The target is a CdiI immunity protein domain-containing protein from Alicyclobacillus.

Target sequence: MKAEFEERLKNFLGGYWHQDVASTESGLQEVFMEHSPEEIRELIEIIQGFLDEPGDLDYKRSFIDYWADGVVFEDPIEWLRDILKKMSEYINLE

Starting binder: SEEEEIKYLRIRSIKKIERALKKLEKADEDEKYFDKGINVAFSAEELLKKTKNYEVLKEGFDSLREGFKNGNISAKEALKIIYKILEIVEKQ

In silico complex, binder last:
Amino acid sequence: MKAEFEERLKNFLGGYWHQDVASTESGLQEVFMEHSPEEIRELIEIIQGFLDEPGDLDYKRSFIDYWADGVVFEDPIEWLRDILKKMSEYINLE
Amino acid sequence: SEEEEIKYLRIRSIKKIERALKKLEKADEDEKYFDKGINVAFSAEELLKKTKNYEVLKEGFDSLREGFKNGNISAKEALKIIYKILEIVEKQ
């Protein structure tokens, strides 16, 4: 993954799923309130690229867990797939 | 309105900056709070880019980014830069 896309993903995860977040859905509402549809489409592409990148699944799990540190994960990868799905649904409804 | 959206984003960015400061103050106790705090500051920058007078703030964020990228900034130095940014944002 390009370094600049990695930085944007870190900013996204840590910026919205911090230790004081009320819920996963609360974090998503902040994303929707704070970003344009075009910015959300760019984030979707970045998240999809991260998930599709070949490599160590444990690395991906650790990356998500480290940066979205306000969430207790059973499956960080499936959590992020669900985030991606909800963002995609949001964009399609506008 | 556009003015109400800019005011909202400014308020949200202040909350993110305050969170970044809180994490960086813990960096002496737990070093992983250093990169996490810097990350939250850059998340705030993403909102501030859409507000008025971002050019005044850009130098601070660029110094922070360059220092962090090169390993040439301590948590204390980062705190000083981010406090300056907060002071400027709060006056706008």

All structures here were computed rather than measured, so every effect on binding is a prediction.

## Round 1: Positions 9, 19, 36 and 50

The binder took four replacements: L to I at position 9, R to Q at 19, K to E at 36 and K to R at 50. On the target, L9 had rested against E34, R19 had hydrogen-bonded to H18, and the lysines had formed salt bridges with D69 and E39, respectively.

The design ranked far lower and found no reliable pose. An acid facing target D69 may have contributed, but the replacements could not be judged separately.

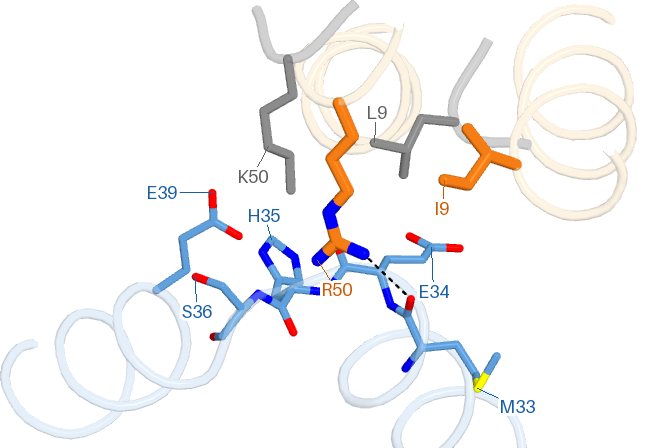
K to R at 50 and L to I at 9 near target E34 and E39, with old side chains gray, new ones orange and target residues blue. In every panel, a dashed line is a polar contact in that particular model; the discussion ignores those that don't recur across predictions.

## Round 2: Position 23

K to E at position 23 reversed the charge of a binder residue paired with target D69. The result was a predicted loss. E23 made no lasting contact, and although binder K32 picked up D69, this acidic patch probably disfavored another carboxylate nearby.

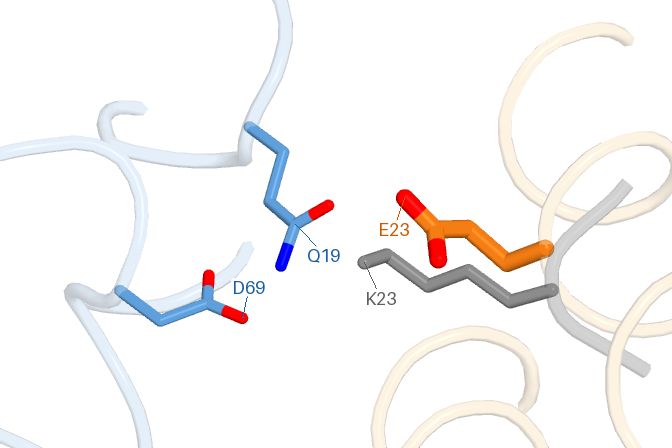
K to E at 23, with target Q19 and D69.

## Round 3: Position 39

Next came N to M at position 39. The asparagine had hydrogen-bonded to the target backbone at K10 and N11 and touched W67.

The variant fell far behind in the prediction. Methionine still touched K10 and W67 but lost the hydrogen bonds, and its length probably suited this close approach to the backbone poorly.

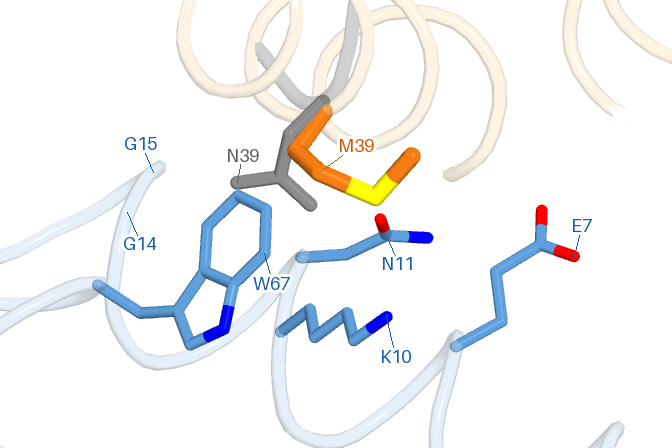
N to M at 39, among target K10, N11, G14 and W67.

## Round 4: Position 43

S to Y at position 43 replaced a serine hydrogen-bonded to the backbone of target N11. A large predicted loss followed, with no dependable placement of the binder. Most likely the ring had too little room.

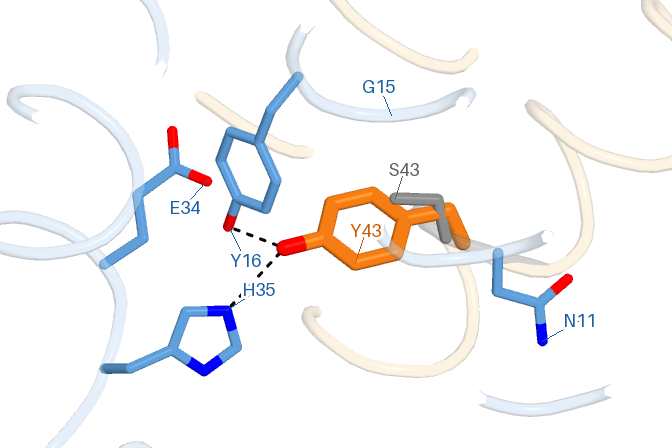
S to Y at 43, near target N11, G15 and Y16.

## Round 5: Positions 8, 35, 36 and 40

This round combined Y to H at position 8, D to E at 35, K to E at 36 and V to H at 40. The old residues had, respectively, lain against target M33, hydrogen-bonded to Y66, paired with D69 and grazed G14.

The combination ranked much lower. H8 hydrogen-bonded to the target's M33 backbone, E35 kept the bond to Y66, and H40 reached H18. Binder E36 bonded to target Q19 but sat close to D69, making repulsion one plausible cause.

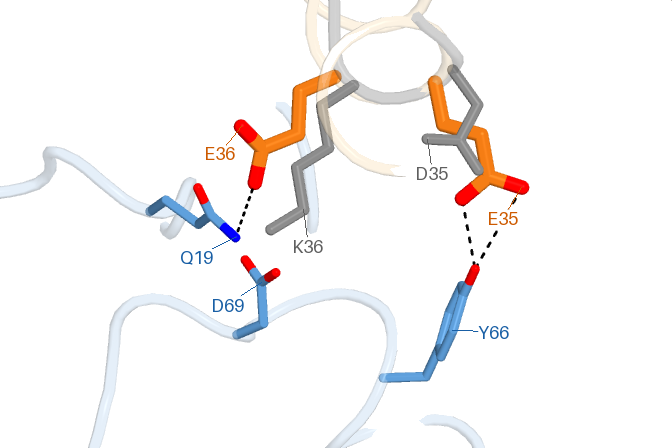
K to E at 36 and D to E at 35 near target Q19, Y66 and D69, with the old binder laid onto the new pose.

## Round 6: Position 8

Y to F at position 8 removed the hydroxyl from the ring lying against target M33. This came out ahead in the prediction and became the parent. F8 kept the same contact, so the contacts left the gain unexplained, though a less polar ring may suit methionine better.

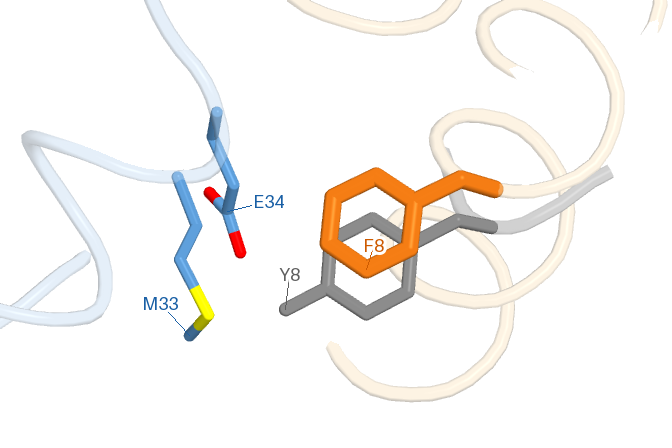
Y to F at 8, beside target M33 and E34.

## Round 7: Position 12

R to I at position 12 took away an arginine that bridged target E30 and E34. The design ranked below the parent. Isoleucine still leaned on E34, but the missing charge pairs were probably a cost in this setting.

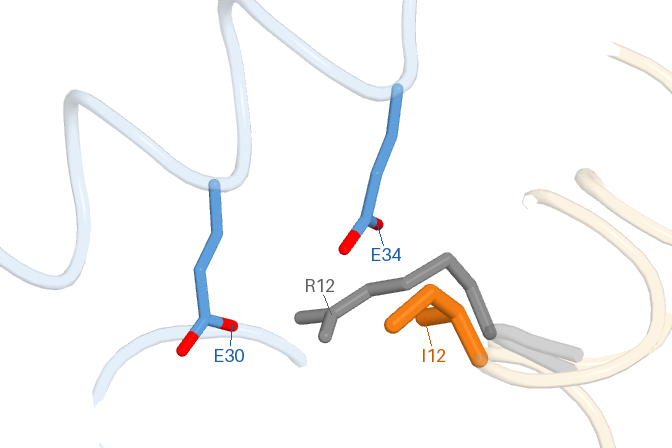
R to I at 12, facing target E30 and E34.

## Round 8: Positions 5, 9, 16 and 23

The replacements were E to F at position 5, L to Q at 9, and K to R at both 16 and 23. E5 had no regular partner and L9 touched target E34. K16 engaged the target's E34, Y16 and G15 backbone, while K23 paired with D69.

Together they gave a predicted loss. F5 and Q9 both contacted target E34, and R16 kept its salt bridge, but the bonds to G15 and D69 disappeared. Preserving charge had not preserved the contacts, although no single cause stood out.

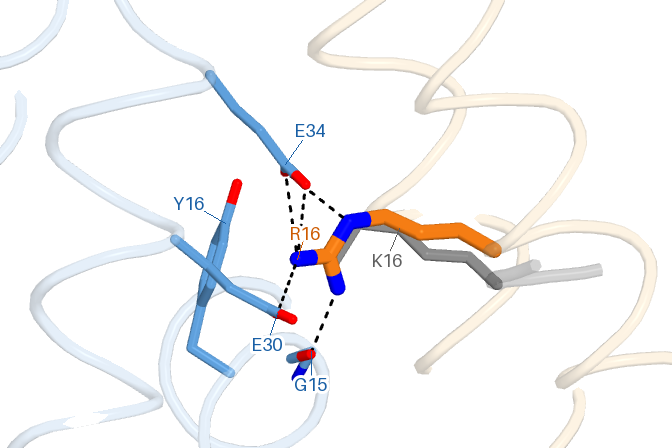
K to R at 16, with target G15, Y16, E30 and E34.

## Round 9: Positions 12, 19, 40 and 46

Here the binder received R to H at position 12, R to P at 19, V to Q at 40 and E to A at 46. The old side chains had met the target at E30 and E34, H18, G14 (marginally) and N11, respectively.

It came out far behind in the prediction. H12 offered target E34 a hydrogen bond in place of the salt bridges, P19 and Q40 touched H18, and A46 let go of N11. Proline may also have distorted the first helix.

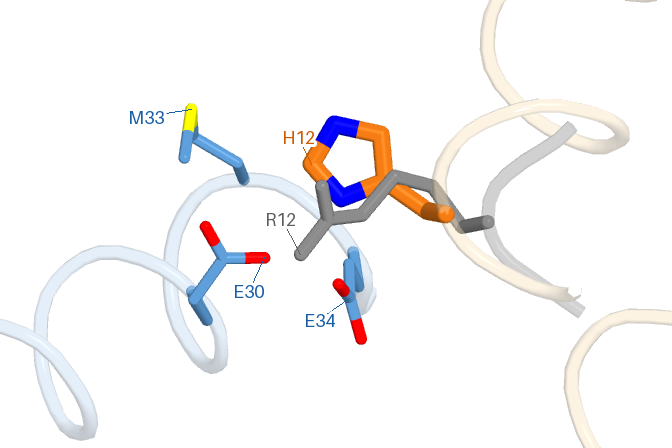
R to H at 12, near target E30, M33 and E34.

## Round 10: Position 40

V to S at position 40 altered a residue that only brushed target G14. The ranking was essentially unchanged, and the parent stayed. Serine had no persistent contact and neighboring interactions reshuffled, suggesting that the valine had contributed little.

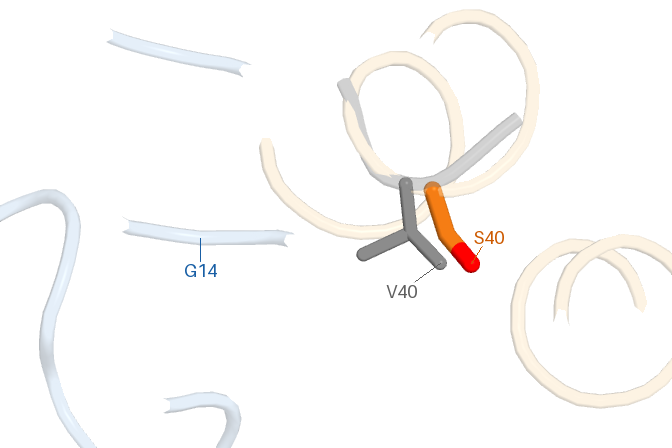
V to S at 40, opposite target G14.

## Round 11: Positions 12, 32, 35 and 40

This set comprised R to V at position 12, K to R at 32, D to N at 35 and V to A at 40. R12 had bridged target E30 and E34, K32 and D35 had contacted Y66, and V40 had skimmed G14.

The prediction put it about level with the parent, which was kept. V12 touched target E34, R32 and N35 held on to Y66, and A40 lost contact. The R12 salt bridges were thus dispensable here, perhaps offset by new packing of binder F8 on E34 and K36 on W67.

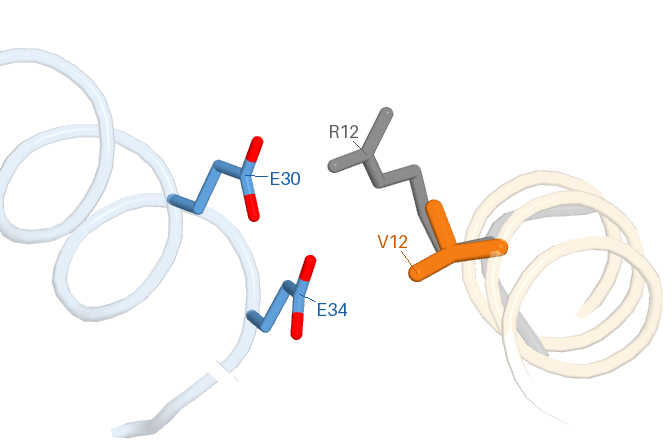
R to V at 12, with target E30 and E34.

## Round 12: Position 47

L to A at position 47 shortened a side chain resting on target E34, and the variant ranked lower. Alanine no longer reached the target. Leucine had probably helped by covering the nonpolar stem of the glutamate.

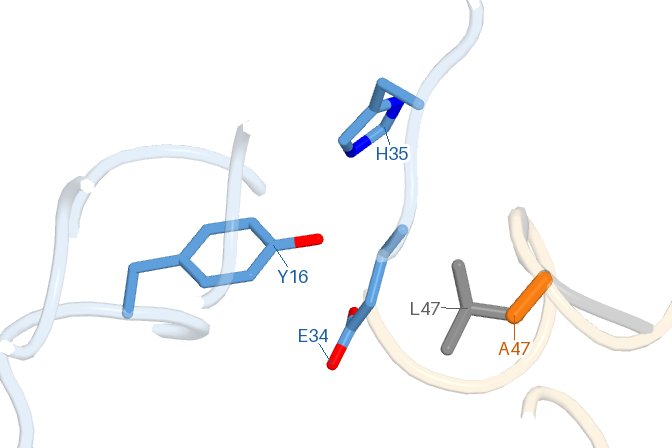
L to A at 47, near target Y16, E34 and H35.

## Round 13: Positions 5, 8, 12 and 50

E to D at position 5 came with F to M at 8, R to Y at 12 and K to N at 50. E5 had been free, while on the target F8 touched M33, R12 bridged E30 and E34, and K50 bound E39 and the E34 backbone.

The predicted loss was large. D5 and M8 had no stable partners, Y12 lay against target M33 and E34, and N50 only hydrogen-bonded to E39. Removing two positive charges from this acidic stretch, along with the F8 contact, was a likely cause.

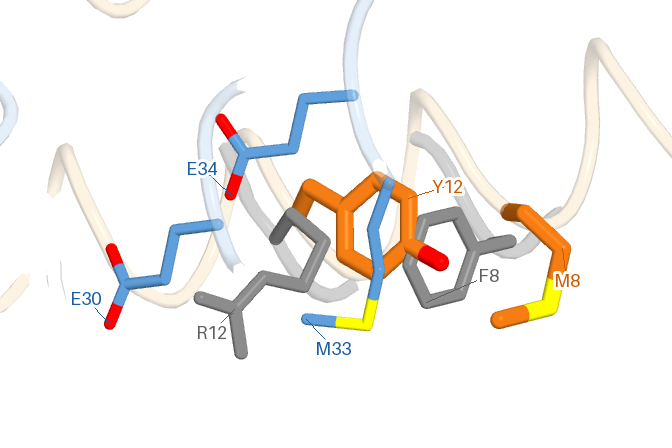
R to Y at 12 and F to M at 8, with target E30, M33 and E34.

## Round 14: Position 9

L to N at position 9 exchanged the other leucine lying against target E34. This ranked far below the parent. Asparagine lost the contact, and binder K16 and K50 also lost some packing, suggesting that the leucine helped seat the wider interface.

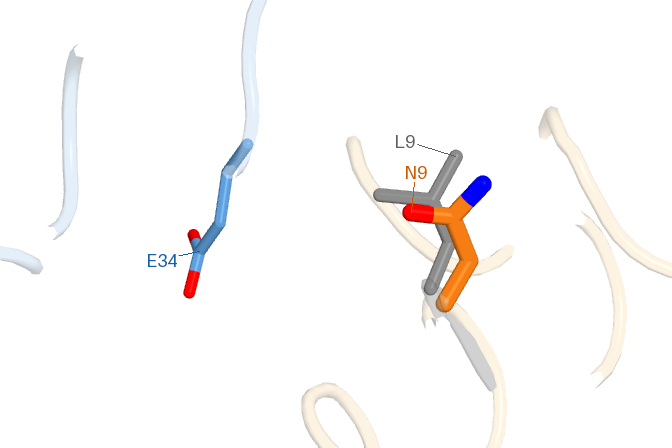
L to N at 9, beside target E34.

## Round 15: Positions 4, 39, 43 and 49

The round joined E to A at position 4, N to A at 39, S to N at 43 and K to E at 49. Of these, only N39 and S43 had engaged the target, bonding to its backbone around K10 and N11.

The design roughly tied in the prediction and was not carried forward. A39 touched target W67, and N43 settled against G15 and Y16. The backbone hydrogen bonds were apparently replaceable, so size seemed the likelier problem in rounds 3 and 4.

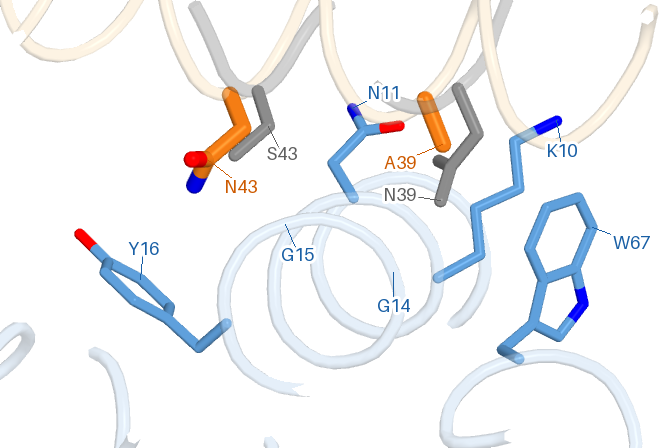
N to A at 39 and S to N at 43, near target N11, G15, Y16 and W67.

## Round 16: Positions 19, 26, 36 and 46

The replacements were R to H at position 19, K to R at 26, K to E at 36 and E to L at 46. K26 had no steady partner, whereas R19 bonded to target H18, K36 to Y66 and D69, and E46 to N11.

The variant ranked much lower, and its pose was uncertain. All three designs carrying binder E36 had now suffered large predicted losses, consistent with repulsion from target D69, though it was never tested alone.

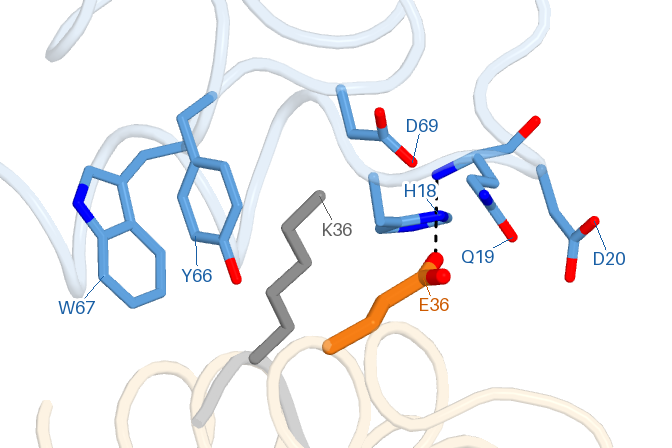
K to E at 36, among target H18, Y66, W67 and D69.

## Round 17: Positions 31, 39, 43 and 69

E to Q at position 31 accompanied N to A at 39, S to V at 43 and K to R at 69. Binder E31 and K69 had made no lasting contacts, while N39 and S43 bonded to the target backbone around N11.

This was a predicted gain, and it became the parent. Q31 grazed target Y66, A39 nestled against N11 and G14, V43 met Y16, and R69 on the third helix formed a salt bridge with E7. Binder K16 and R19 also paired with target E30. Compact nonpolar packing and added charge pairs may both have helped, but no replacement could be credited individually.

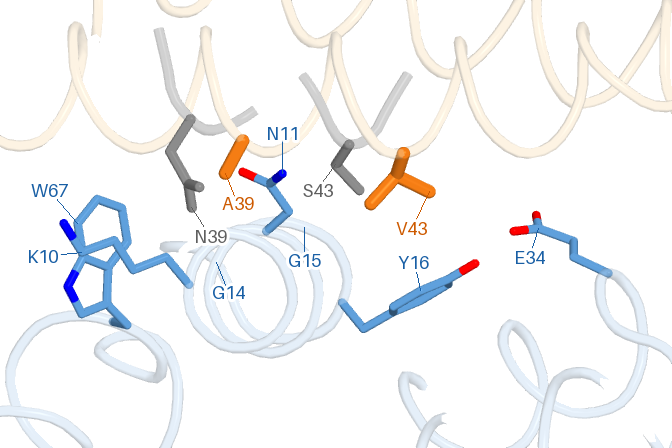
N to A at 39 and S to V at 43, with target N11, G14 and Y16.

## Round 18: Position 5

E to R at position 5 reversed the charge of a residue with no regular target contact. The ranking barely moved, so the parent was retained. R5 hydrogen-bonded to the backbone of target M33, while binder R19 lost its bridge to E30, possibly an even trade.

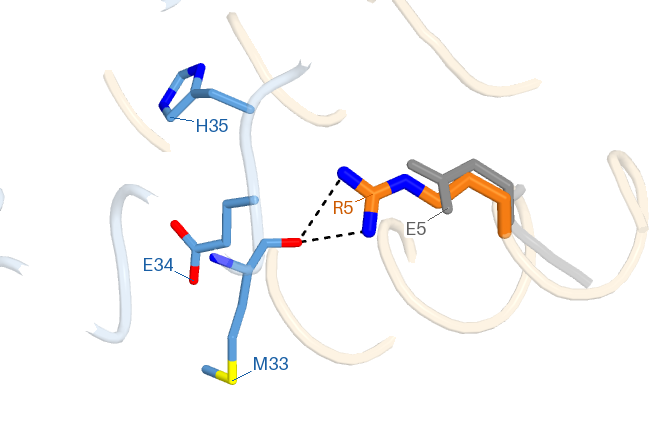
E to R at 5, near target M33, E34 and H35.

## What the predictions favor

The best design came from round 17. It carried F8, Q31, A39, V43 and R69, ranked higher than the start and had a confidently modeled interface.

Final binder: SEEEEIKFLRIRSIKKIERALKKLEKADEDQKYFDKGIAVAFVAEELLKKTKNYEVLKEGFDSLREGFRNGNISAKEALKIIYKILEIVEKQ

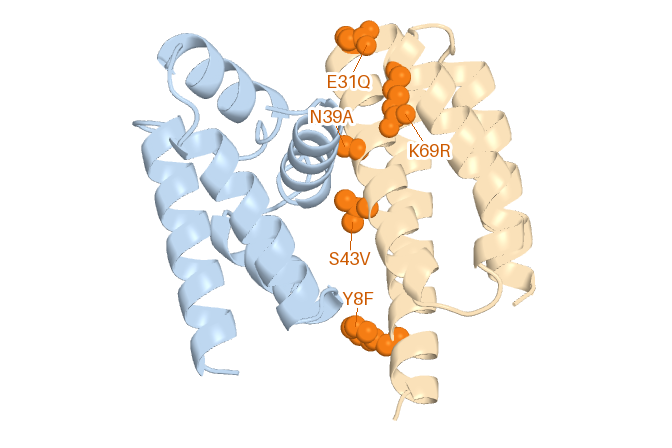
The final complex, with the target pale blue, the binder pale orange and side chains that differ from the start as orange spheres.

The predictions favor a binder that combines nonpolar packing with positive charge around the target's acidic residues. Phenylalanine at binder position 8 suits target M33, and leucines at 9 and 47 cover E34. Binder R12, K16 and R19 meet the E30 and E34 patch, with R12 replaceable in one combination. Binder K50 pairs with target E39, K36 with D69, R69 with E7 and K23 with D20, while D35 hydrogen-bonds to Y66.

Binder positions 39 and 43 appear to need compact side chains, such as alanine and valine, against target N11, G14 and Y16. Positions 5 and 40 tolerated the single replacements tried. The predictions argue against long or bulky residues at 39 and 43, shortening either leucine, and acids at 23 or, less certainly, 36.